Student: What is the target, and where is its site?

Tutor: It is a WGR domain-containing protein from Dadabacteria bacterium, possibly just one domain. The site spans several strands, nearby loops and the start of a helix. Nothing here is measured: all structures and binding effects are model predictions.

Student: The target sequence is MRTFEYGSNLIHVHAYKSVLDGWALDVVAVIESRGGGPTVARSVTPGDQRFASFDDAIAAGKRMALEFIERAAG

The starting antibody Fv is VH: EVQLVESGGGLVQPGGSLRLSCAASGFTISDYYMHWVRQAPGKGLEWVAYIYAGEGDTSYADSVKGRFTISADTSKNTAYLQMNSLRAEDTAVYYCARQDIRGPGFLGLDYWGQGTLVTVSS VL: DIQMTQSPSSLSASVGDRVTITCRASQSILKLLAWYQQKPGKAPKLLIYSASTLQSGVPSRFSGSRSGTDFTLTISSLQPEDFATYYCQQYLSERLTFGQGTKVEIK

The predicted pose of the binder on its target:
Amino acid sequence: MRTFEYGSNLIHVHAYKSVLDGWALDVVAVIESRGGGPTVARSVTPGDQRFASFDDAIAAGKRMALEFIERAAG
Amino acid sequence: EVQLVESGGGLVQPGGSLRLSCAASGFTISDYYMHWVRQAPGKGLEWVAYIYAGEGDTSYADSVKGRFTISADTSKNTAYLQMNSLRAEDTAVYYCARQDIRGPGFLGLDYWGQGTLVTVSS
Amino acid sequence: DIQMTQSPSSLSASVGDRVTITCRASQSILKLLAWYQQKPGKAPKLLIYSASTLQSGVPSRFSGSRSGTDFTLTISSLQPEDFATYYCQQYLSERLTFGQGTKVEIK
């Protein structure tokens, strides 16, 4: 599992080893801090994609979270 | 039967080093996150580190980062915790535990060893 | 790091009582919370994961629930073997954290 910082957001990505010999995403979460107030949580739907490695799965989950953050900002 | 057996604990002086071992049986550690969790005498549980033994994914608590290194030898089905620059506050029982990642919906730490005592004292 | 605050720090109850222990996360952790039981001199034992899923072999008198960042462990009818310390743990973050524990004493 990996946690990333992006501005006021925390991104959490969990990947699991699929029974079909690959990696899949279980959790893609974006947690927004509001300047000392309550955090706001969003779950990004990870889809059905399989990845060749753990690192590929994590990178994909991070990209999905960043795209979600950028779209919400825009 | 799933079993985890810690070893390598003992008495060490501040600034010293120890290496803990967690020998696993009844499962293959390369399919799991392996964790170290410690408990100081009379205190609560403190998570220390994990490794995904198959891919080498690691994470550490801030209190040990830079001093402790978690590793795994899949050929021996064993996880390790190398502890350097030991301090009195590292005195604790050290447990190893496993976490299943072979499917969605991450499980908690479902099996634990008996613990090994590390005492850091002059 | 995500702080986990348990309440109460300790309690005393009689056999048959309904016991409730709470755990509050300092930020959202979704449902990624586990509960552990630890008896003196023993390793912790997993009771509940994913906030409310009972681990195999755990008695059905144990249950878990979530409301936002507040999580509850309930023992519906306390038994003598339930004398223990209980810990919550979040596992959303790569830096996992435990609550400080709740000691349950049986009168």
């Amino acid at each position: 599992m990996r946690t990333f910082e992006y501005g006021s957001n925390l991104i959490h990505v969990h990947a699991y080893k699929s029974v079909l010999d690959g990696w899949a995403l279980d959790v893609v979460a974006v947690i927004e801090s509001r300047g000392g107030g309550p955090t706001v949580a969003r779950s990004v739907t990870p889809g059905d994609q399989r990845f060749a490695s753990f690192d590929d799965a994590i990178a994909a989950g991070k990209r999905m979270a960043l795209e979600f953050i950028e779209r919400a900002a825009g | 039967e799933v079993q985890l057996v810690e070893s390598g604990g003992g008495l060490v002086q501040p600034g010293g080093s120890l290496r803990l071992s967690c020998a696993a049986s009844g499962f293959t550690i390369s399919d799991y996150y392996m964790h170290w969790v410690r408990q100081a005498p009379g205190k609560g549980l403190e998570w220390v580190a994990y490794i995904y033994a198959g891919e080498g994914d690691t994470s550490y608590a801030d209190s040990v980062k830079g001093r402790f290194t978690i590793s795994a030898d899949t050929s021996k089905n064993t996880a390790y915790l190398q502890m350097n620059s030991l301090r009195a506050e590292d005195t604790a029982v050290y447990y190893c535990a496993r976490q299943d990642i072979r499917g969605p919906g991450f499980l908690g730490l479902d099996y634990w060893g008996q613990g090994t005592l590390v005492t850091v004292s002059s | 790091d995500i702080q986990m605050t348990q309440s109460p720090s300790s309690l005393s109850a009689s056999v048959g009582d309904r016991v409730t222990i709470t755990c509050r996360a300092s930020q959202s952790i979704l449902k990624l919370l586990a509960w552990y039981q630890q008896k003196p001199g023993k390793a912790p034992k997993l009771l509940i994961y994913s906030a409310s899923t009972l681990q195999s072999g755990v008695p059905s008198r144990f249950s878990g629930s979530r409301s936002g960042t507040d999580f509850t462990l309930t023992i519906s009818s306390l038994q003598p073997e339930d004398f223990a310390t209980y810990y919550c743990q979040q596992y959303l973050s790569e830096r996992l954290t435990f609550g400080q524990g709740t000691k349950v004493e049986i009168k």

Tutor: Numbering runs sequentially along each chain. Binder residues carry VH or VL; the rest are the target's. The best design so far is our reference.

Student: Round one swaps VH Tyr52 to Pro and VH Asp57 to Ser in CDR-H2. The tyrosine rests against Trp23; the aspartate meets Phe54, Met1's backbone and, through a salt bridge, Arg2. Does this strengthen binding?

Tutor: Yes, predicted binding strengthens, making this the reference. Both new residues meet Phe54, and the serine hydrogen-bonds to Arg2. VH Tyr33 also reaches Phe54, so smaller side chains may let that ring settle closer.

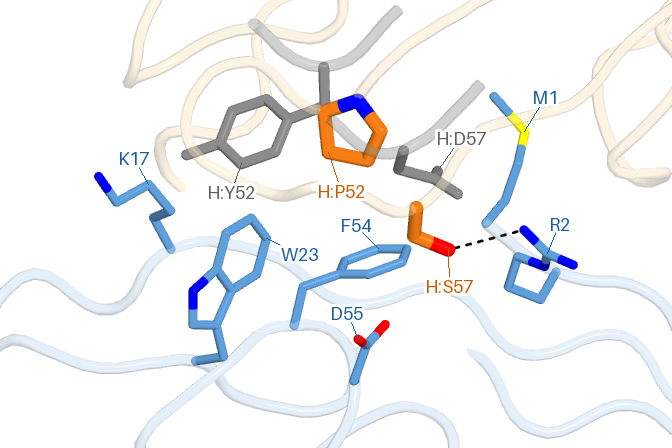
VH Asp57 to Ser and VH Tyr52 to Pro near Met1, Arg2, Trp23 and Phe54, with old side chains gray, new ones orange and target residues blue. Here and below, any dashes link polar atoms that lie close in one sampled model; the text goes by what most predictions agree on, which may be fewer bonds.

Student: What are VH Gly56 to Ser and VH Leu107 to Gly likely to do? Neither old residue has a steady target contact.

Tutor: Likely enhance binding, so both carry forward. The serine brushes Asp55, while the glycine makes no lasting contact. These contacts explain little.

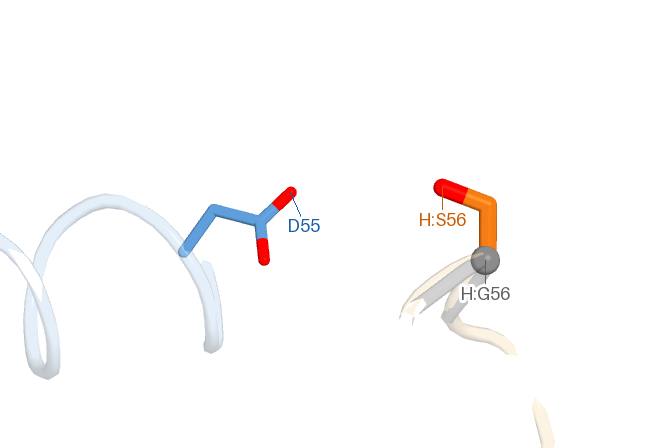
VH Gly56 to Ser beside Asp55.

Student: Which direction does binding move with VH Ser57 to Asn, VL Ser28 to Thr and VL Leu92 to Glu? The serines engage Arg2 and Phe54, and Thr39, respectively; the leucine meets His12, His14 and Ile31.

Tutor: Sharply downward in the prediction, with no reliable placement of the binder. A charge beside greasy Ile31 may be costly, though no swap is isolated.

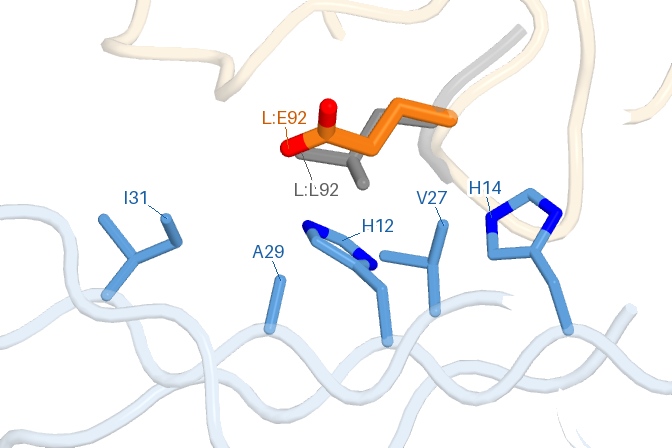
VL Leu92 to Glu near His12, His14 and Ile31.

Student: Do VH Pro52 to Ser and VH Gly103 to Pro favour binding? The proline lies against Phe54; the CDR-H3 glycine grazes Tyr16 and Lys17.

Tutor: They strongly disfavour it in the model. The new proline meets Tyr16, but the serine only skims Phe54, and backbone hydrogen bonds to Lys17 disappear. Moving prolines may reshape both loops.

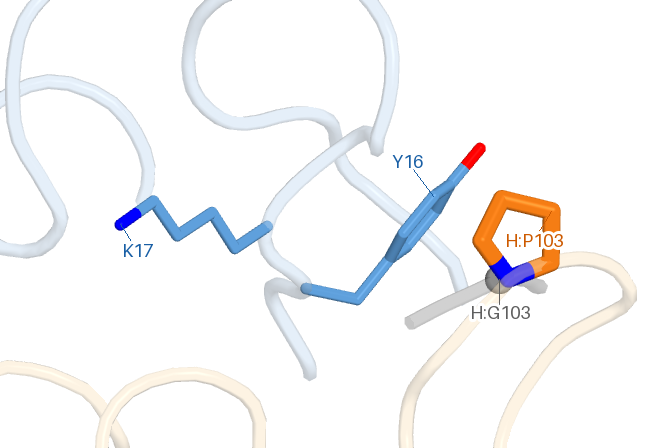
VH Gly103 to Pro beside Tyr16 and Lys17.

Student: Is binding better or worse with VH Thr58 to Tyr, VH Phe106 to Leu and VH Leu109 to Phe? The threonine has a backbone bond to Arg2, the phenylalanine contacts His14, Tyr16 and Asp26, and the leucine has no steady partner.

Tutor: Better, as predicted, and this becomes the reference. VH Leu106 reaches Met1 alongside His14 and Tyr16, while VH Ser56 and VH Ser57 hydrogen-bond to Asp55. Neither new aromatic holds the target. Branched leucine may fit better, but credit is shared.

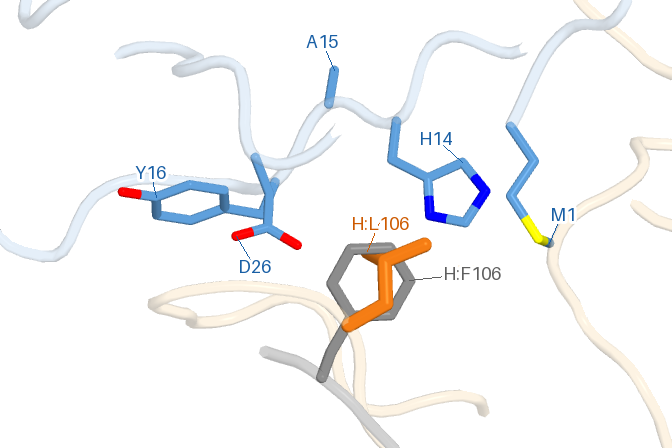
VH Phe106 to Leu among Met1, His14, Tyr16 and Asp26.

Student: Do VH Tyr33 to Met, VH Tyr50 to Phe and VH Ser57 to Arg strengthen the hold? Both tyrosines bond to Met1's backbone, the first also engaging Ala15, Trp23 and Phe54. The serine meets Phe54 and Asp55.

Tutor: No, predicted binding gets much weaker. Neither tyrosine replacement has a hydroxyl to bond with Met1, and the arginine sits near Arg2, probably repelling it.

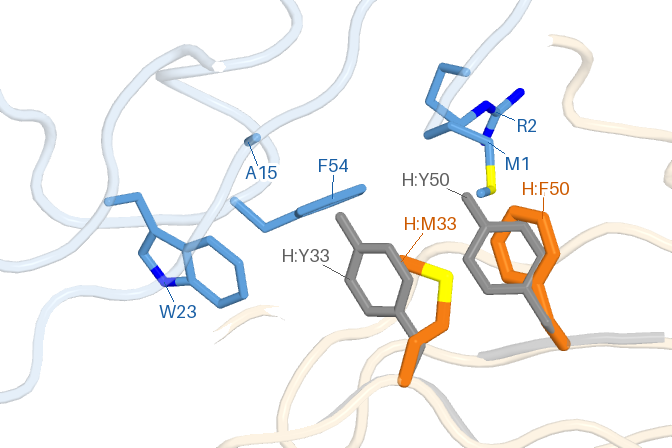
VH Tyr33 to Met and VH Tyr50 to Phe around Met1, Ala15, Trp23 and Phe54.

Student: What might VH Ser56 to Gly and VH Leu106 to Phe do? The serine bonds to Asp55; the leucine touches Met1, His14 and Tyr16.

Tutor: Likely diminish binding. Glycine loses that bond, and phenylalanine meets Ala15 in place of Met1. This supports the earlier swaps as a pair, without separating them.

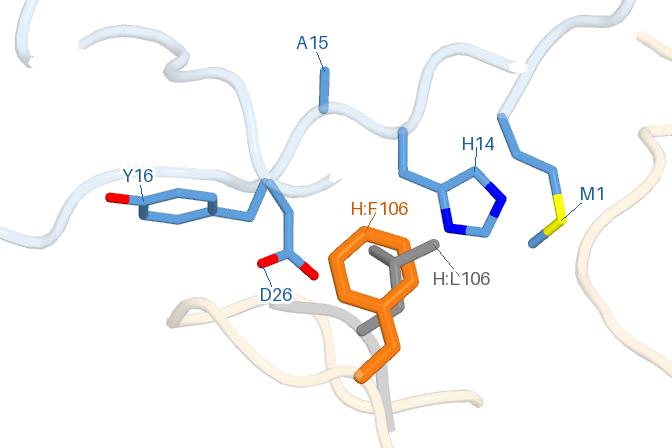
VH Leu106 to Phe near Met1, His14, Ala15 and Tyr16.

Student: Where does binding go with VH His35 to Asp, VH Ile101 to Tyr and VL Ser93 to Val? The histidine grazes Met1, and the serine Met1, Thr3 and His12. The isoleucine lies against Trp23 and Lys17, pairing backbones with the latter.

Tutor: Steeply downward, by prediction. The aspartate loses contact, the valine meets His12, and the tyrosine shifts to Met1 and His14. Its bulk may displace VH Leu106, which leaves Met1 and Tyr16.

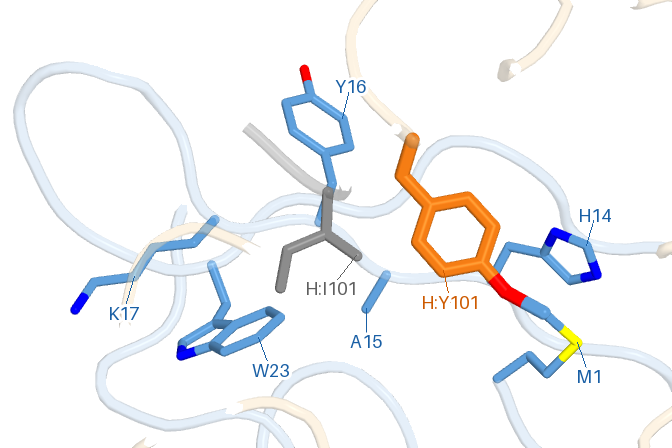
VH Ile101 to Tyr with Met1, His14, Lys17 and Trp23.

Student: Do VH Gln99 to Glu, VH Leu106 to Ser and VL Gln27 to Asp favour binding? The leucine contacts Met1, His14 and Tyr16. The VH glutamine skims Met1, the VL one Leu10, Ile31 and Thr39.

Tutor: They are predicted to disfavour it. The acids merely graze Met1 and Thr39, respectively, and the serine Asp26. Serine is probably too small and polar to replace leucine's packing.

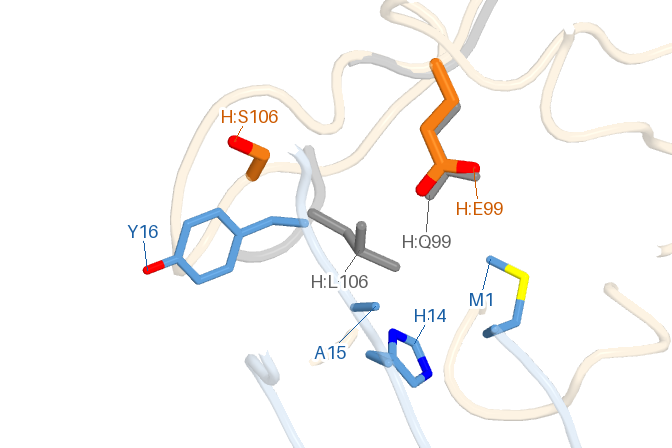
VH Leu106 to Ser and VH Gln99 to Glu near Met1, His14 and Tyr16.

Student: Better or worse with VH Tyr50 to Gln and VH Glu55 to Val? The tyrosine both touches and hydrogen-bonds Met1; the glutamate lies along Trp23 and Phe54.

Tutor: Far worse, the model says. Glutamine hardly reaches Met1, valine keeps only Phe54, and the serine bonds to Asp55 vanish. Shorter side chains may unseat CDR-H2.

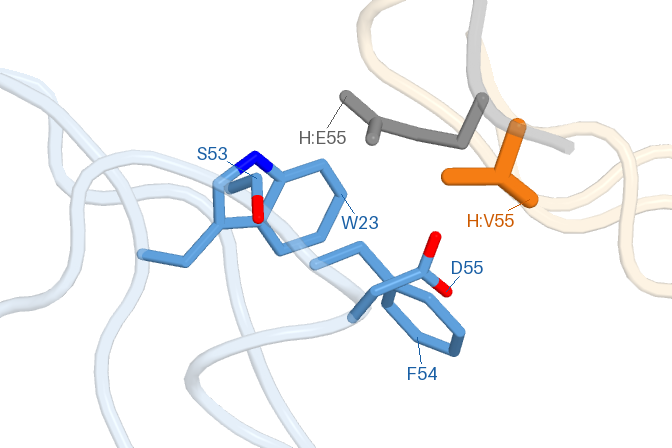
VH Glu55 to Val near Trp23, Phe54 and Asp55.

Student: Do VL Leu32 to Val and VL Leu92 to Phe tighten binding? Both leucines engage His14, the second through its backbone while also touching His12.

Tutor: No, predicted binding stays roughly level, and the reference stands. Both keep those contacts, and phenylalanine adds Ala29 and Ile31. Lost hydrogen bonds, from VH Tyr33 to Met1 and VL Tyr91 to His14, may offset that.

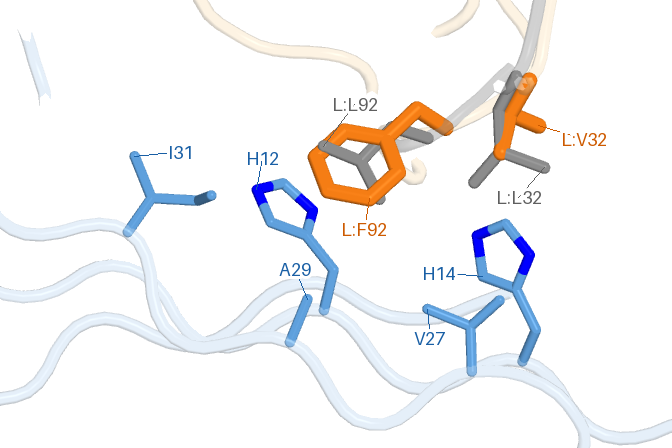
VL Leu92 to Phe and VL Leu32 to Val near His12, His14, Ala29 and Ile31.

Student: What should VH Tyr33 to Val and VH Gln99 to Trp do? The tyrosine engages Met1, Ala15, Trp23 and Phe54; the glutamine brushes Met1.

Tutor: Likely diminish binding. Valine makes no lasting contact, and VH Leu106 leaves Met1 and His14. Tryptophan settles against Met1, apparently without making up the loss.

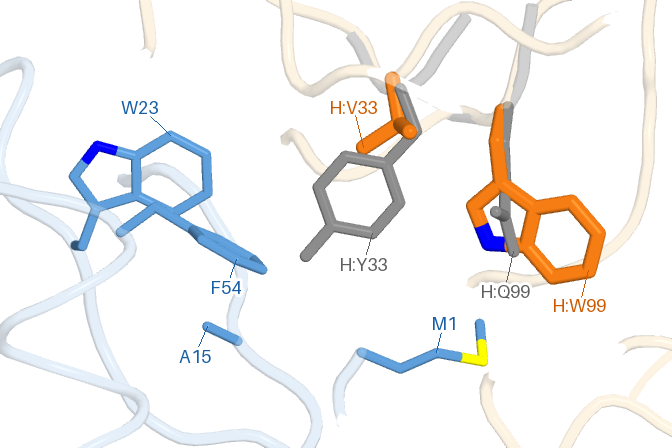
VH Tyr33 to Val and VH Gln99 to Trp around Met1, Ala15, Trp23 and Phe54.

Student: Which way does binding move with VL Ser28 to Thr and VL Leu96 to His? The serine now skims Ile31, Thr39 and Ala41; the leucine touches Met1.

Tutor: Downward, in the prediction. Threonine meets Ile31 and histidine keeps Met1, but VH Leu106 loses it. A polar ring may suit methionine less well.

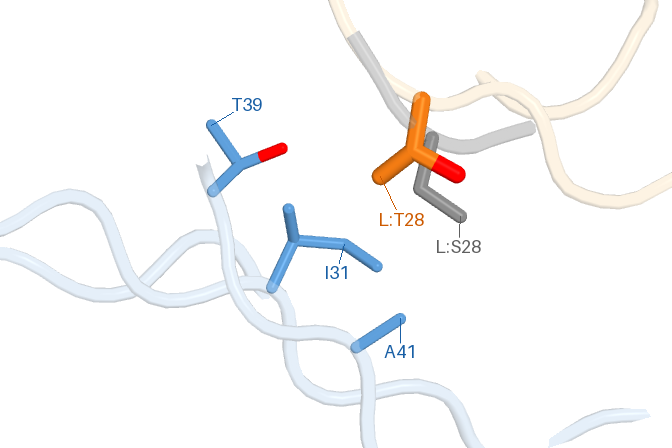
VL Ser28 to Thr near Ile31, Thr39 and Ala41.

Student: Do VH Pro104 to Leu, VL Leu30 to Ser and VL Tyr91 to Trp favour binding? The proline rests on Tyr16, the leucine grazes Val27, Ala29, Ala41 and Ser43, and the tyrosine's backbone bonds to His14.

Tutor: They heavily disfavour predicted binding. The model finds no dependable arrangement, so contacts cannot tell us why.

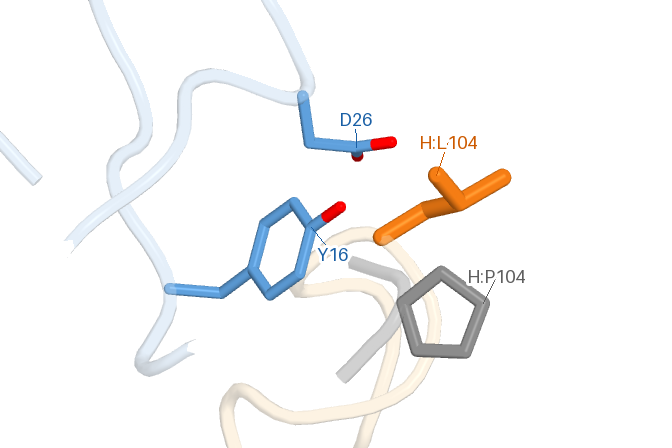
VH Pro104 to Leu near Tyr16 and Asp26, overlaid on the reference pose.

Student: Better or worse with VL Ser93 to Thr and VL Glu94 to Asn in CDR-L3? The serine brushes Met1, Thr3 and His12; the glutamate salt-bridges Arg2 and hydrogen-bonds Thr3.

Tutor: Much worse, as modelled. Threonine meets His12. Neutral asparagine stays against Met1, Arg2 and Thr3 but loses the salt bridge and the side-chain bond to Thr3's backbone, a plausible cause.

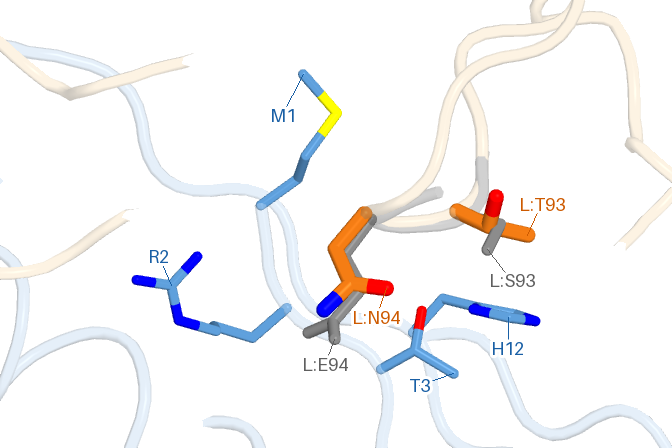
VL Glu94 to Asn and VL Ser93 to Thr near Met1, Arg2, Thr3 and His12.

Student: Which design is best overall?

Tutor: The one from round five, which also carries the swaps from rounds one and two. It is predicted to bind far better than the start, with a confidently modelled interface.

Its sequence is VH: EVQLVESGGGLVQPGGSLRLSCAASGFTISDYYMHWVRQAPGKGLEWVAYIPAGESSYSYADSVKGRFTISADTSKNTAYLQMNSLRAEDTAVYYCARQDIRGPGLGGFDYWGQGTLVTVSS VL: DIQMTQSPSSLSASVGDRVTITCRASQSILKLLAWYQQKPGKAPKLLIYSASTLQSGVPSRFSGSRSGTDFTLTISSLQPEDFATYYCQQYLSERLTFGQGTKVEIK

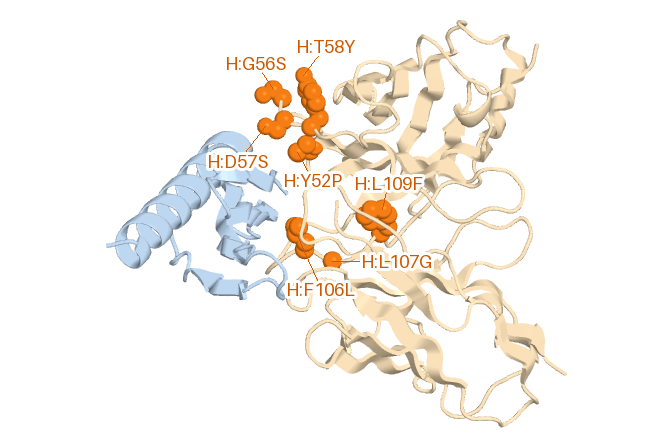
The final complex, target pale blue and binder pale orange, with side chains changed from the start as orange spheres.

Student: So what does this target want?

Tutor: The predictions favor surrounding Met1 with hydroxyl-bearing rings at VH Tyr33 and VH Tyr50, and aliphatic side chains at VH Leu106 and VL Leu96. Around Phe54 and Asp55, they favor compact VH Pro52, VH Ser56 and VH Ser57, with the longer VH Glu55 reaching Trp23. VH Ile101 pairs backbones with Lys17, VH Pro104 covers Tyr16, and VL position 92 accommodates leucine or phenylalanine beside His12. Acidic VH Asp31 and VL Glu94 complement Lys17 and Arg2.

They argue against positive charge near Arg2, an acid beside Ile31, extra bulk at VH position 101, and giving up the tyrosines around Met1. Every round combines swaps, so each single-position preference remains an inference.